The binder covered a patch of C-type lectin domain family 2 member A, from Laurasiatheria, where short strands and their neighboring loops presented a hydrophobic center bordered by exposed backbone and charged side chains. Every structure and outcome described here was computed, so the changes in binding are a model's predictions and none was measured.

Target sequence: MECPEKWIGARDKCFYFSDDTRNWTASRRFCSSQRSELAQIDTPEDMKFLKMCTGTSMHWIGLSRALGESWRWTDGATFNAWFEISGNGLFAFLNTDGVSSSRGLVDIKWICSKPRF

Starting binder, a helical miniprotein of 75 residues: SGLSKEDIARIKAGRELQRLSIKAHLLIEDNDFKLSAEQIAELEKFLAKQKKLLAKYPEFDPNIELITKKLIPEQ

Predicted structure:
């Protein structure tokens, strides 16, 4: 299946890169309204593609945790720690060099993803 | 491997722009959006450094100005 207009296909996923900015929770609600999740990054190829497309802007992605607990994807799956998440925050964002974390409160851009099929 | 001097400078500029954006993001959140005058001046220094880099590499979009809008209302 082709990705919707304004979404970009890569391998088995369609991605939406926002032009606007929101906090993490509001970004998640936007992705849900589009029948999608905040970005799931399952492979090194996914990571490379997203880094190439995001440039120097910070983007919320679909990882969060409760205090003292393991990271989880927004669909509920446990993150298997195949990449490092820097910082002590509870919500993850992508930057050019990797993934960092914060309290999820600042308005930055976000990425949604959904299956291409 | 065979990156030109210009390619290396561009990569370093992009990383510096991002480092400043992350510092701004964490500074704002760590203080619950209630920054002192000194901390606002620090954000303005981050913005000024980014503007110098963007003059050389205008294709980058670090997005820090959107982050600071809530703290420095438009005139």
């Amino acid at each position: 299946m082709e990705c919707p207009e304004k979404w970009i296909g890569a391998r088995d996923k369609c991605f939406y890169f926002s032009d606007d900015t929101r906090n993490w929770t509001a970004s998640r609600r936007f992705c849900s309204s589009q029948r999608s999740e905040l970005a799931q990054i399952d492979t090194p190829e996914d990571m490379k593609f997203l880094k190439m497309c995001t440039g120097t802007s910070m983007h919320w992605i679909g990882l969060s945790r409760a205090l003292g607990e393991s990271w989880r994807w927004t669909d509920g799956a446990t993150f298997n720690a195949w990449f490092e998440i820097s910082g002590n925050g509870l919500f993850a964002f992508l930057n050019t060099d990797g993934v960092s974390s914060s309290r999820g409160l600042v308005d930055i851009k976000w990425i949604c993803s959904k299956p291409r099929f | 491997s065979g990156l030109s001097k210009e390619d290396i400078a561009r990569i370093k500029a992009g990383r510096e722009l991002q480092r400043l954006s992350i510092k701004a993001h964490l500074l704002i959140e760590d203080n619950d959006f209630k920054l002192s005058a000194e901390q606002i001046a620090e954000l303005e220094k981050f913005l000024a450094k980014q503007k110098k880099l963007l003059a050389k590499y205008p294709e980058f979009d670090p997005n820090i100005e959107l982050i600071t809008k809530k703290l420095i209302p438009e005139q």

The binder's first helix made most of the starting interface. Its S21, I22 and H25 lay across the target surface around M58, W60, F93 and V106, while its E29 hydrogen-bonded to the target segment from S102 to V106. At either end of this stretch, binder R15 and D32 formed salt bridges with target D97 and R103, respectively. Binder F60 and D61, in the loop before the third helix, met target T56 and S57. This design was the first baseline, and each step was made on the baseline of the moment and compared with it.

The first step, P62H, was predicted to weaken binding. Binder P62, at the start of the third helix, had only grazed target T56. With histidine there, the binder could not be placed reliably, so no new contacts were available to explain the loss.

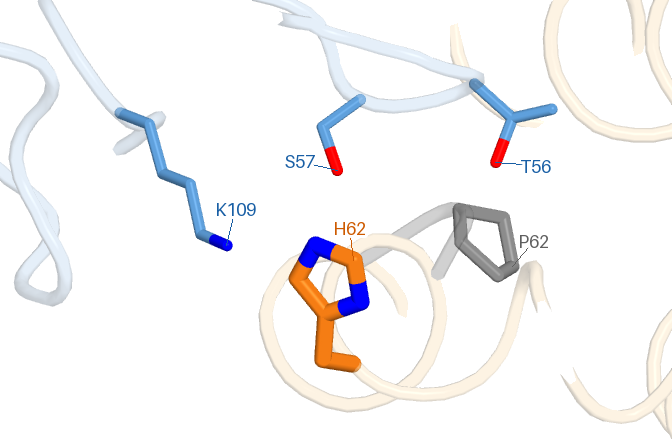
P62H overlaid on the earlier pose near target T56, S57 and K109, with the old side chain in gray, the new one in orange and target residues in blue. Only one of the repeated predictions is pictured each time, with dashes for its possible hydrogen bonds; the discussion ignores those that don't recur across predictions.

P62F also lowered predicted binding and left the pose uncertain. Since two different replacements fared worse than a residue that hardly met the target, proline may have mattered for shaping the start of the helix. It stayed in the baseline.

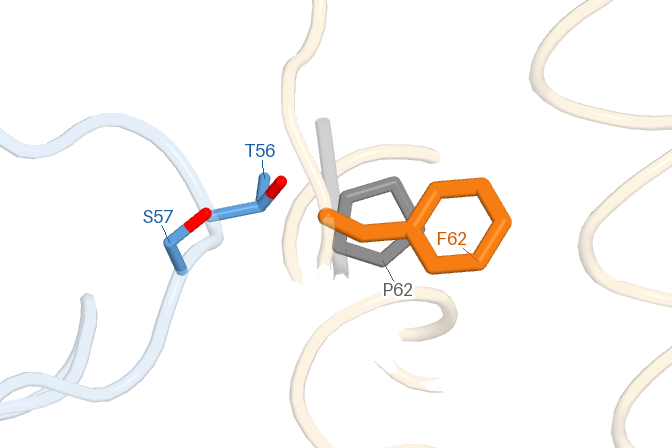
P62F beside target T56 and S57.

E29L was predicted to weaken binding sharply. The binder's glutamate had hydrogen-bonded to target S102 and to the backbone of R103, G104, L105 and V106. The variant had no dependable pose, but leucine's side chain cannot form such bonds, and it probably left the loop's backbone without a polar partner.

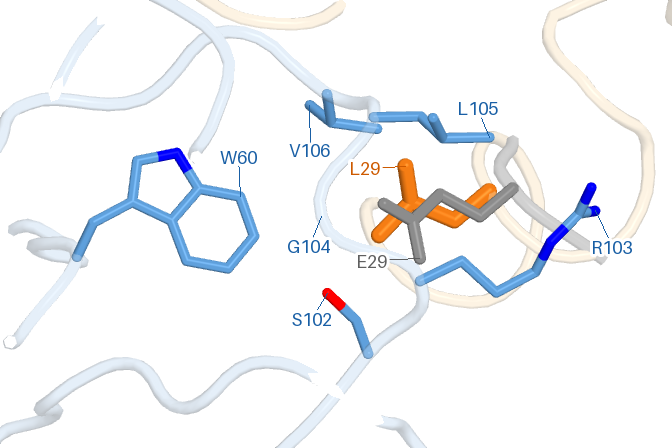
E29L overlaid on the earlier pose, with target W60 and S102 through V106.

With H25M, predicted binding became much stronger. Binder H25 had rested against target M58, W60, F93, S102 and V106, with a hydrogen bond to S102. Methionine gave up that bond and settled against M58, F93, V106 and I108. A flexible, nonpolar chain likely suited this largely hydrophobic surface better than a polar ring did. H25M entered the baseline.

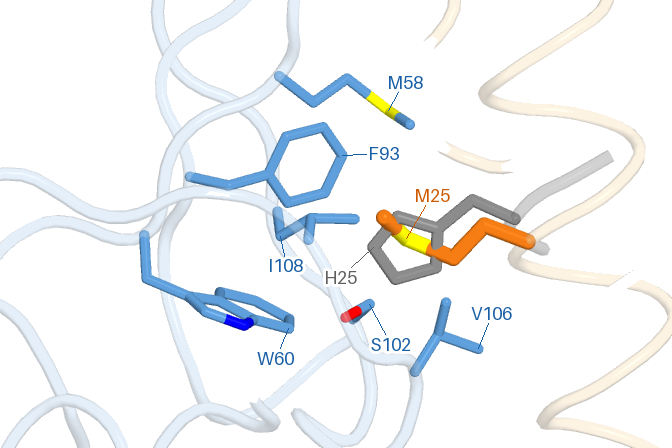
H25M among target M58, W60, F93, S102, V106 and I108.

The next step, E29D, weakened modelled binding and was dropped. Aspartate retained the hydrogen bonds to the backbone of target R103 through V106 but lost the one to S102. Nearby, binder M25 traded target I108 for W60 and S102, and the backbone of binder D30 gained a bond to target R103. The charge was unchanged, which suggested that glutamate's extra reach mattered too.

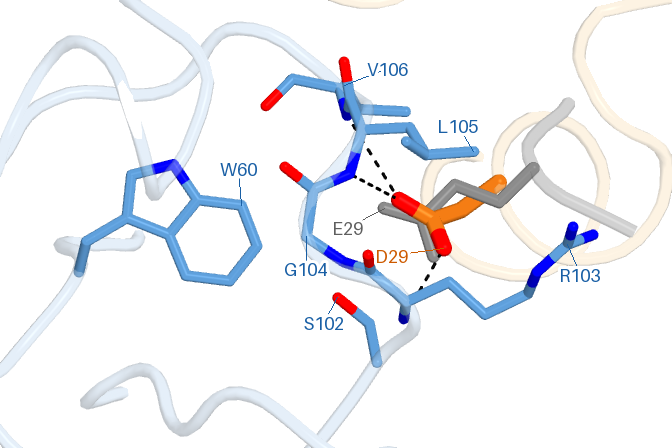
E29D next to target W60 and S102 through V106.

S21V+M25V brought a large fall in predicted binding. Binder position 21 touched target M58 as either serine or valine. At position 25, valine kept target M58 and V106 but no longer reached F93 or I108, and binder E29 lost its bond to the backbone of target G104. The short, branched side chain plausibly left the hydrophobic center underfilled, although neither edit was tested alone. Both were discarded.

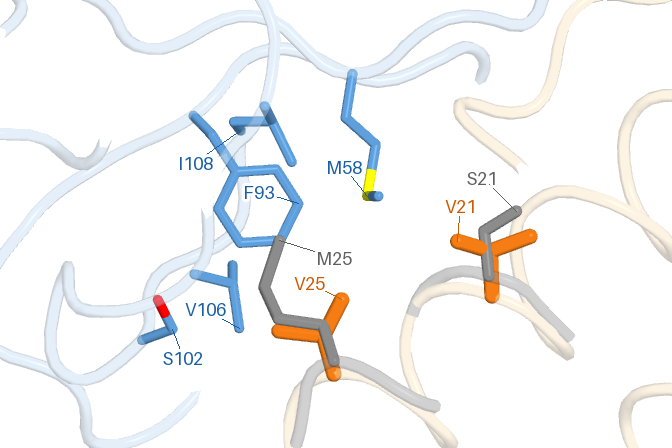
S21V+M25V with target M58, F93, S102, V106 and I108.

L53I+E65Y was predicted to strengthen binding, and both edits were carried forward. Neither position, in the binder's second and third helices respectively, held a steady target contact before or after. Elsewhere, binder Q18 gained a bond to the backbone of target T96, binder I22 met target M58, and binder M25 exchanged target I108 for W60. Binder S21 lost touch with target M58, and the backbone of binder D61 lost its bond to target S57. A small adjustment of the helices may have been responsible, but the gain could not be assigned to either edit.

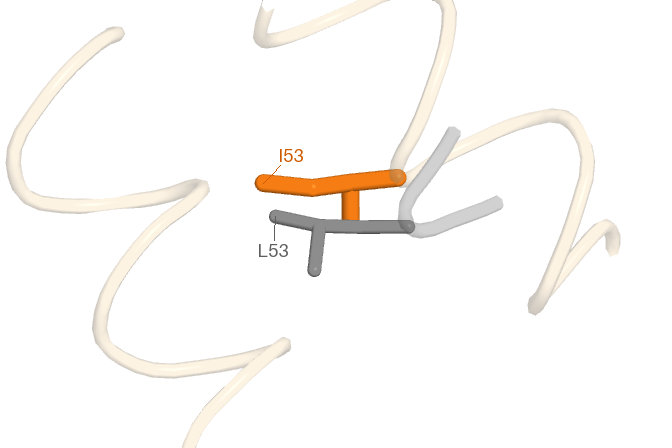
L53I in the binder, with no target residue near enough to be drawn.

I28V+I64P left predicted binding about where it was. Binder I28 had only brushed target V106, and valine made no lasting contact. At binder position 64, proline touched target T56 where isoleucine had touched M58. Gains elsewhere, including a salt bridge from binder D61 to target K109, may have offset losses such as the contact between binder M25 and target W60. The baseline was unchanged.

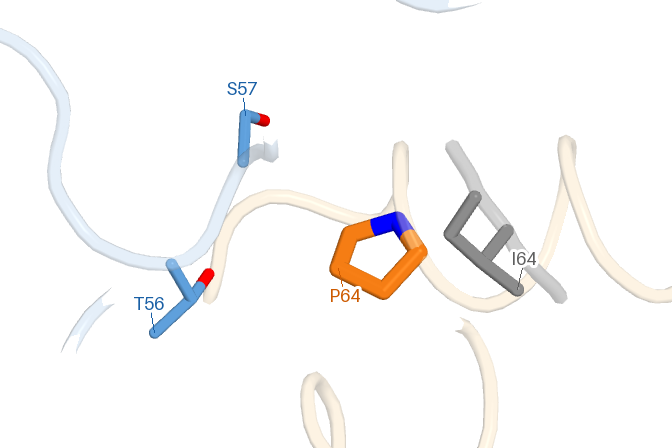
I64P near target T56 and S57, with the old binder overlaid on the new pose.

Computed binding strengthened with L47A+P73A, and the pair joined the baseline. Binder positions 47, in the second helix, and 73, late in the third, had no stable contact with the target in either design, so contacts did not explain the result. Alanine generally suits a helix better than proline, but that possible benefit was not separated from the effect of L47A.

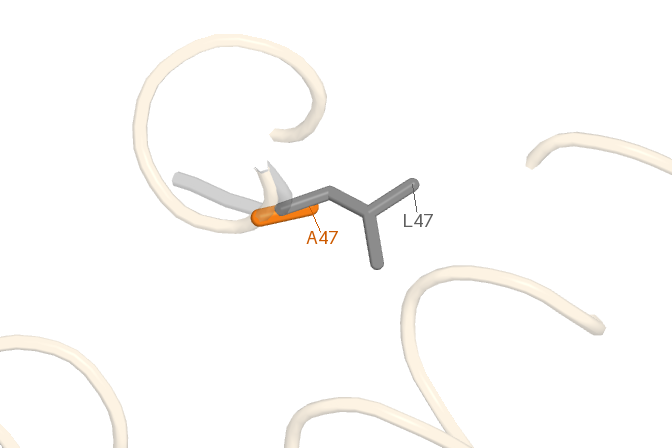
L47A in the binder, with no target residue within drawing range.

M25W was predicted to weaken binding greatly. In this baseline, binder M25 nestled against target W60, F93 and V106, whereas the tryptophan variant yielded no trustworthy pose. Its rigid double ring was probably too bulky. Together with the histidine and valine designs, this suggested that the site needed a particular length and flexibility as well as hydrophobicity.

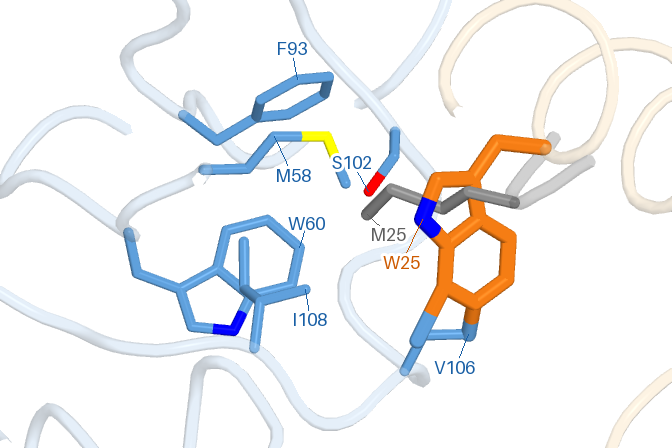
M25W amid target M58, W60, F93, S102, V106 and I108.

After G14Q+E29T, predicted binding was far weaker. Binder G14, in the first helix, had made only glancing contact with target T56, while E29 had held its full set of bonds to target S102 through V106. The variant's placement was too uncertain to read. Losing glutamate was a likely cause, given the earlier edits at that position, though G14Q may have contributed. Neither edit was kept.

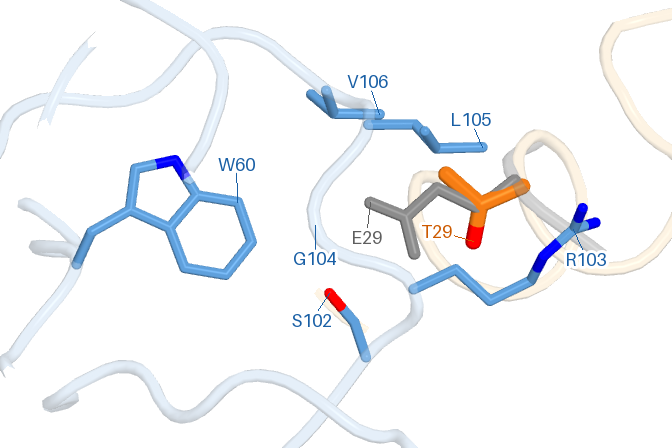
E29T overlaid on the earlier pose, facing target W60 and S102 through V106.

L17M+D61H reduced the expected strength of binding and was set aside. Binder position 17 made no consistent target contact with either side chain. Binder D61 had bonded to target T56 through its own backbone and had also hydrogen-bonded to S57. Histidine kept a bond to S57 and added one to target K109, but lost the bond to T56. Packing also lapsed between binder Q18 and target T96, and between binder M25 and target W60. The added bond apparently did not repay these losses.

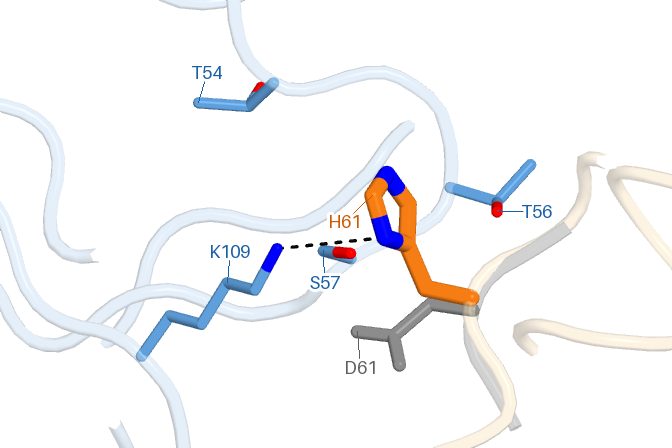
D61H with target T54, T56, S57 and K109.

N63F produced a steep drop in predicted binding. Binder N63, early in the third helix, had hydrogen-bonded to the backbone of target D107. Phenylalanine lay against target T21 and K109 instead. At this polar edge, a large nonpolar ring seemed a poor exchange for a well-placed hydrogen bond, and asparagine remained.

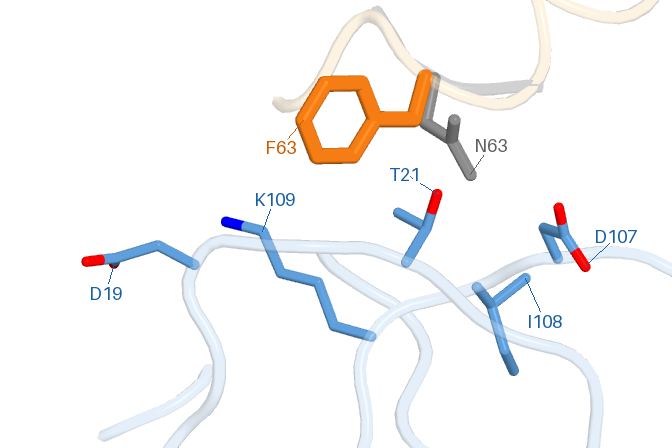
N63F near target D19, T21, D107, I108 and K109.

Q18H+D61W was predicted to weaken binding by a wide margin. From the first helix, binder Q18 had hydrogen-bonded to the backbone of target T56, S57 and T96, linking two loops. Histidine engaged only target N95, which binder I22 no longer touched. Tryptophan at binder position 61 kept the backbone bond to T56 and spread over target S57, M58, I108 and K109, but lost the hydrogen bond to S57. The added packing probably could not replace the polar network, though each edit's share was unknown.

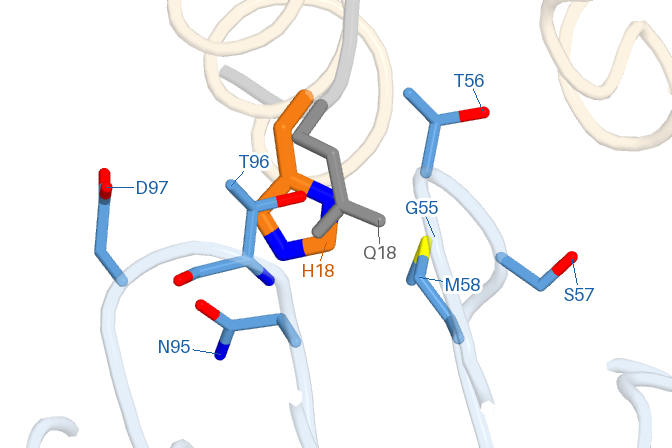
Q18H between target G55 through M58 and N95 through D97.

I67F made no appreciable difference to predicted binding. Binder I67, in the third helix, had skimmed target V106 and D107, and phenylalanine rested more fully on V106. Extra packing at this margin appeared to add little, so isoleucine stayed.

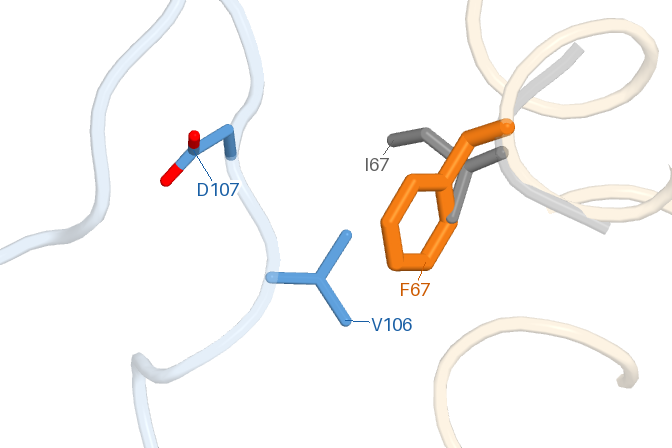
I67F beside target V106 and D107.

D61H on its own was predicted to weaken binding. Here the binder's histidine only leaned on target K109, the bonds to target T56 and S57 were gone, and binder Q18 lost its packing against T56. The edit was therefore unfavorable even without L17M. All the variants at position 61 were consistent with a small, acidic residue fitting best beside this target loop and the nearby lysine.

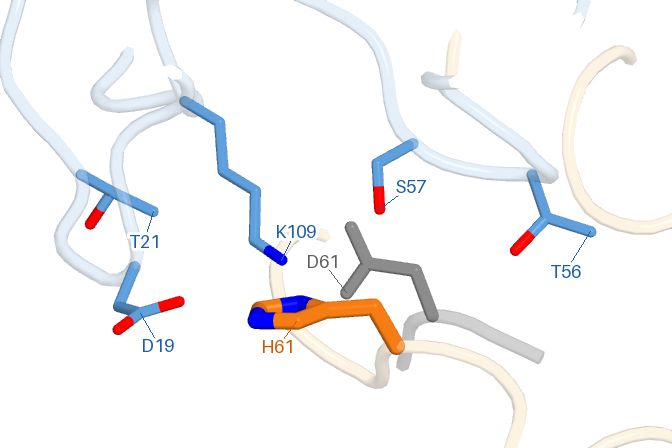
D61H with target D19, T21, T56, S57 and K109.

The best design overall was the baseline carrying H25M+L47A+L53I+E65Y+P73A. It was predicted to bind much more strongly than the starting design, and its interface was modelled with confidence.

Final sequence: SGLSKEDIARIKAGRELQRLSIKAMLLIEDNDFKLSAEQIAELEKFAAKQKKILAKYPEFDPNIYLITKKLIAEQ

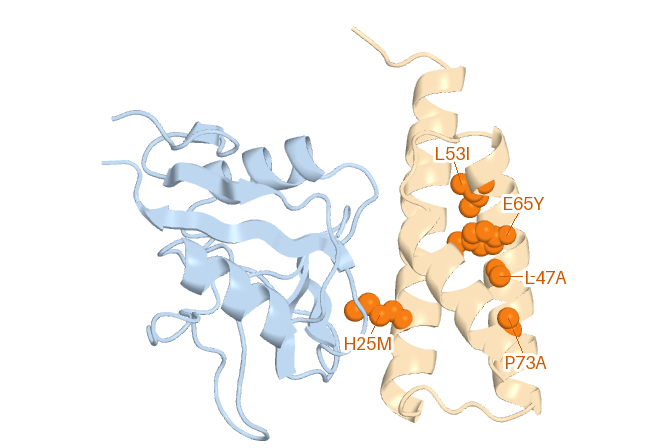
The final complex, with the target in pale blue, the binder in pale orange and side chains that differ from the start as orange spheres.

Against this target, the predictions favored a flexible, nonpolar side chain at the center of the interface, surrounded by polar residues that bonded to loop backbone. Methionine at binder position 25, against target W60, F93 and V106, gave the only gain traced to a single edit. Glutamate at binder position 29 appeared to have both the chemistry and the reach for target S102 through V106. Binder Q18, D61 and N63 supplied hydrogen bonds around target T56, S57, T96 and D107, although Q18 was changed only as part of a pair. The final interface also included packing by binder I22, L26, F33, F60 and I64, and salt bridges from binder R15 and D32, none of which was tested individually.

The predictions disfavored histidine, tryptophan and probably valine at binder position 25, shorter or nonpolar residues at 29, and replacement of P62. They also disfavored designs that put rings in place of the hydrogen-bonding residues at 18, 61 and 63, even when new contacts appeared. Beyond position 25, the gains came from paired edits in the supporting helices, at positions with no steady contact with the target.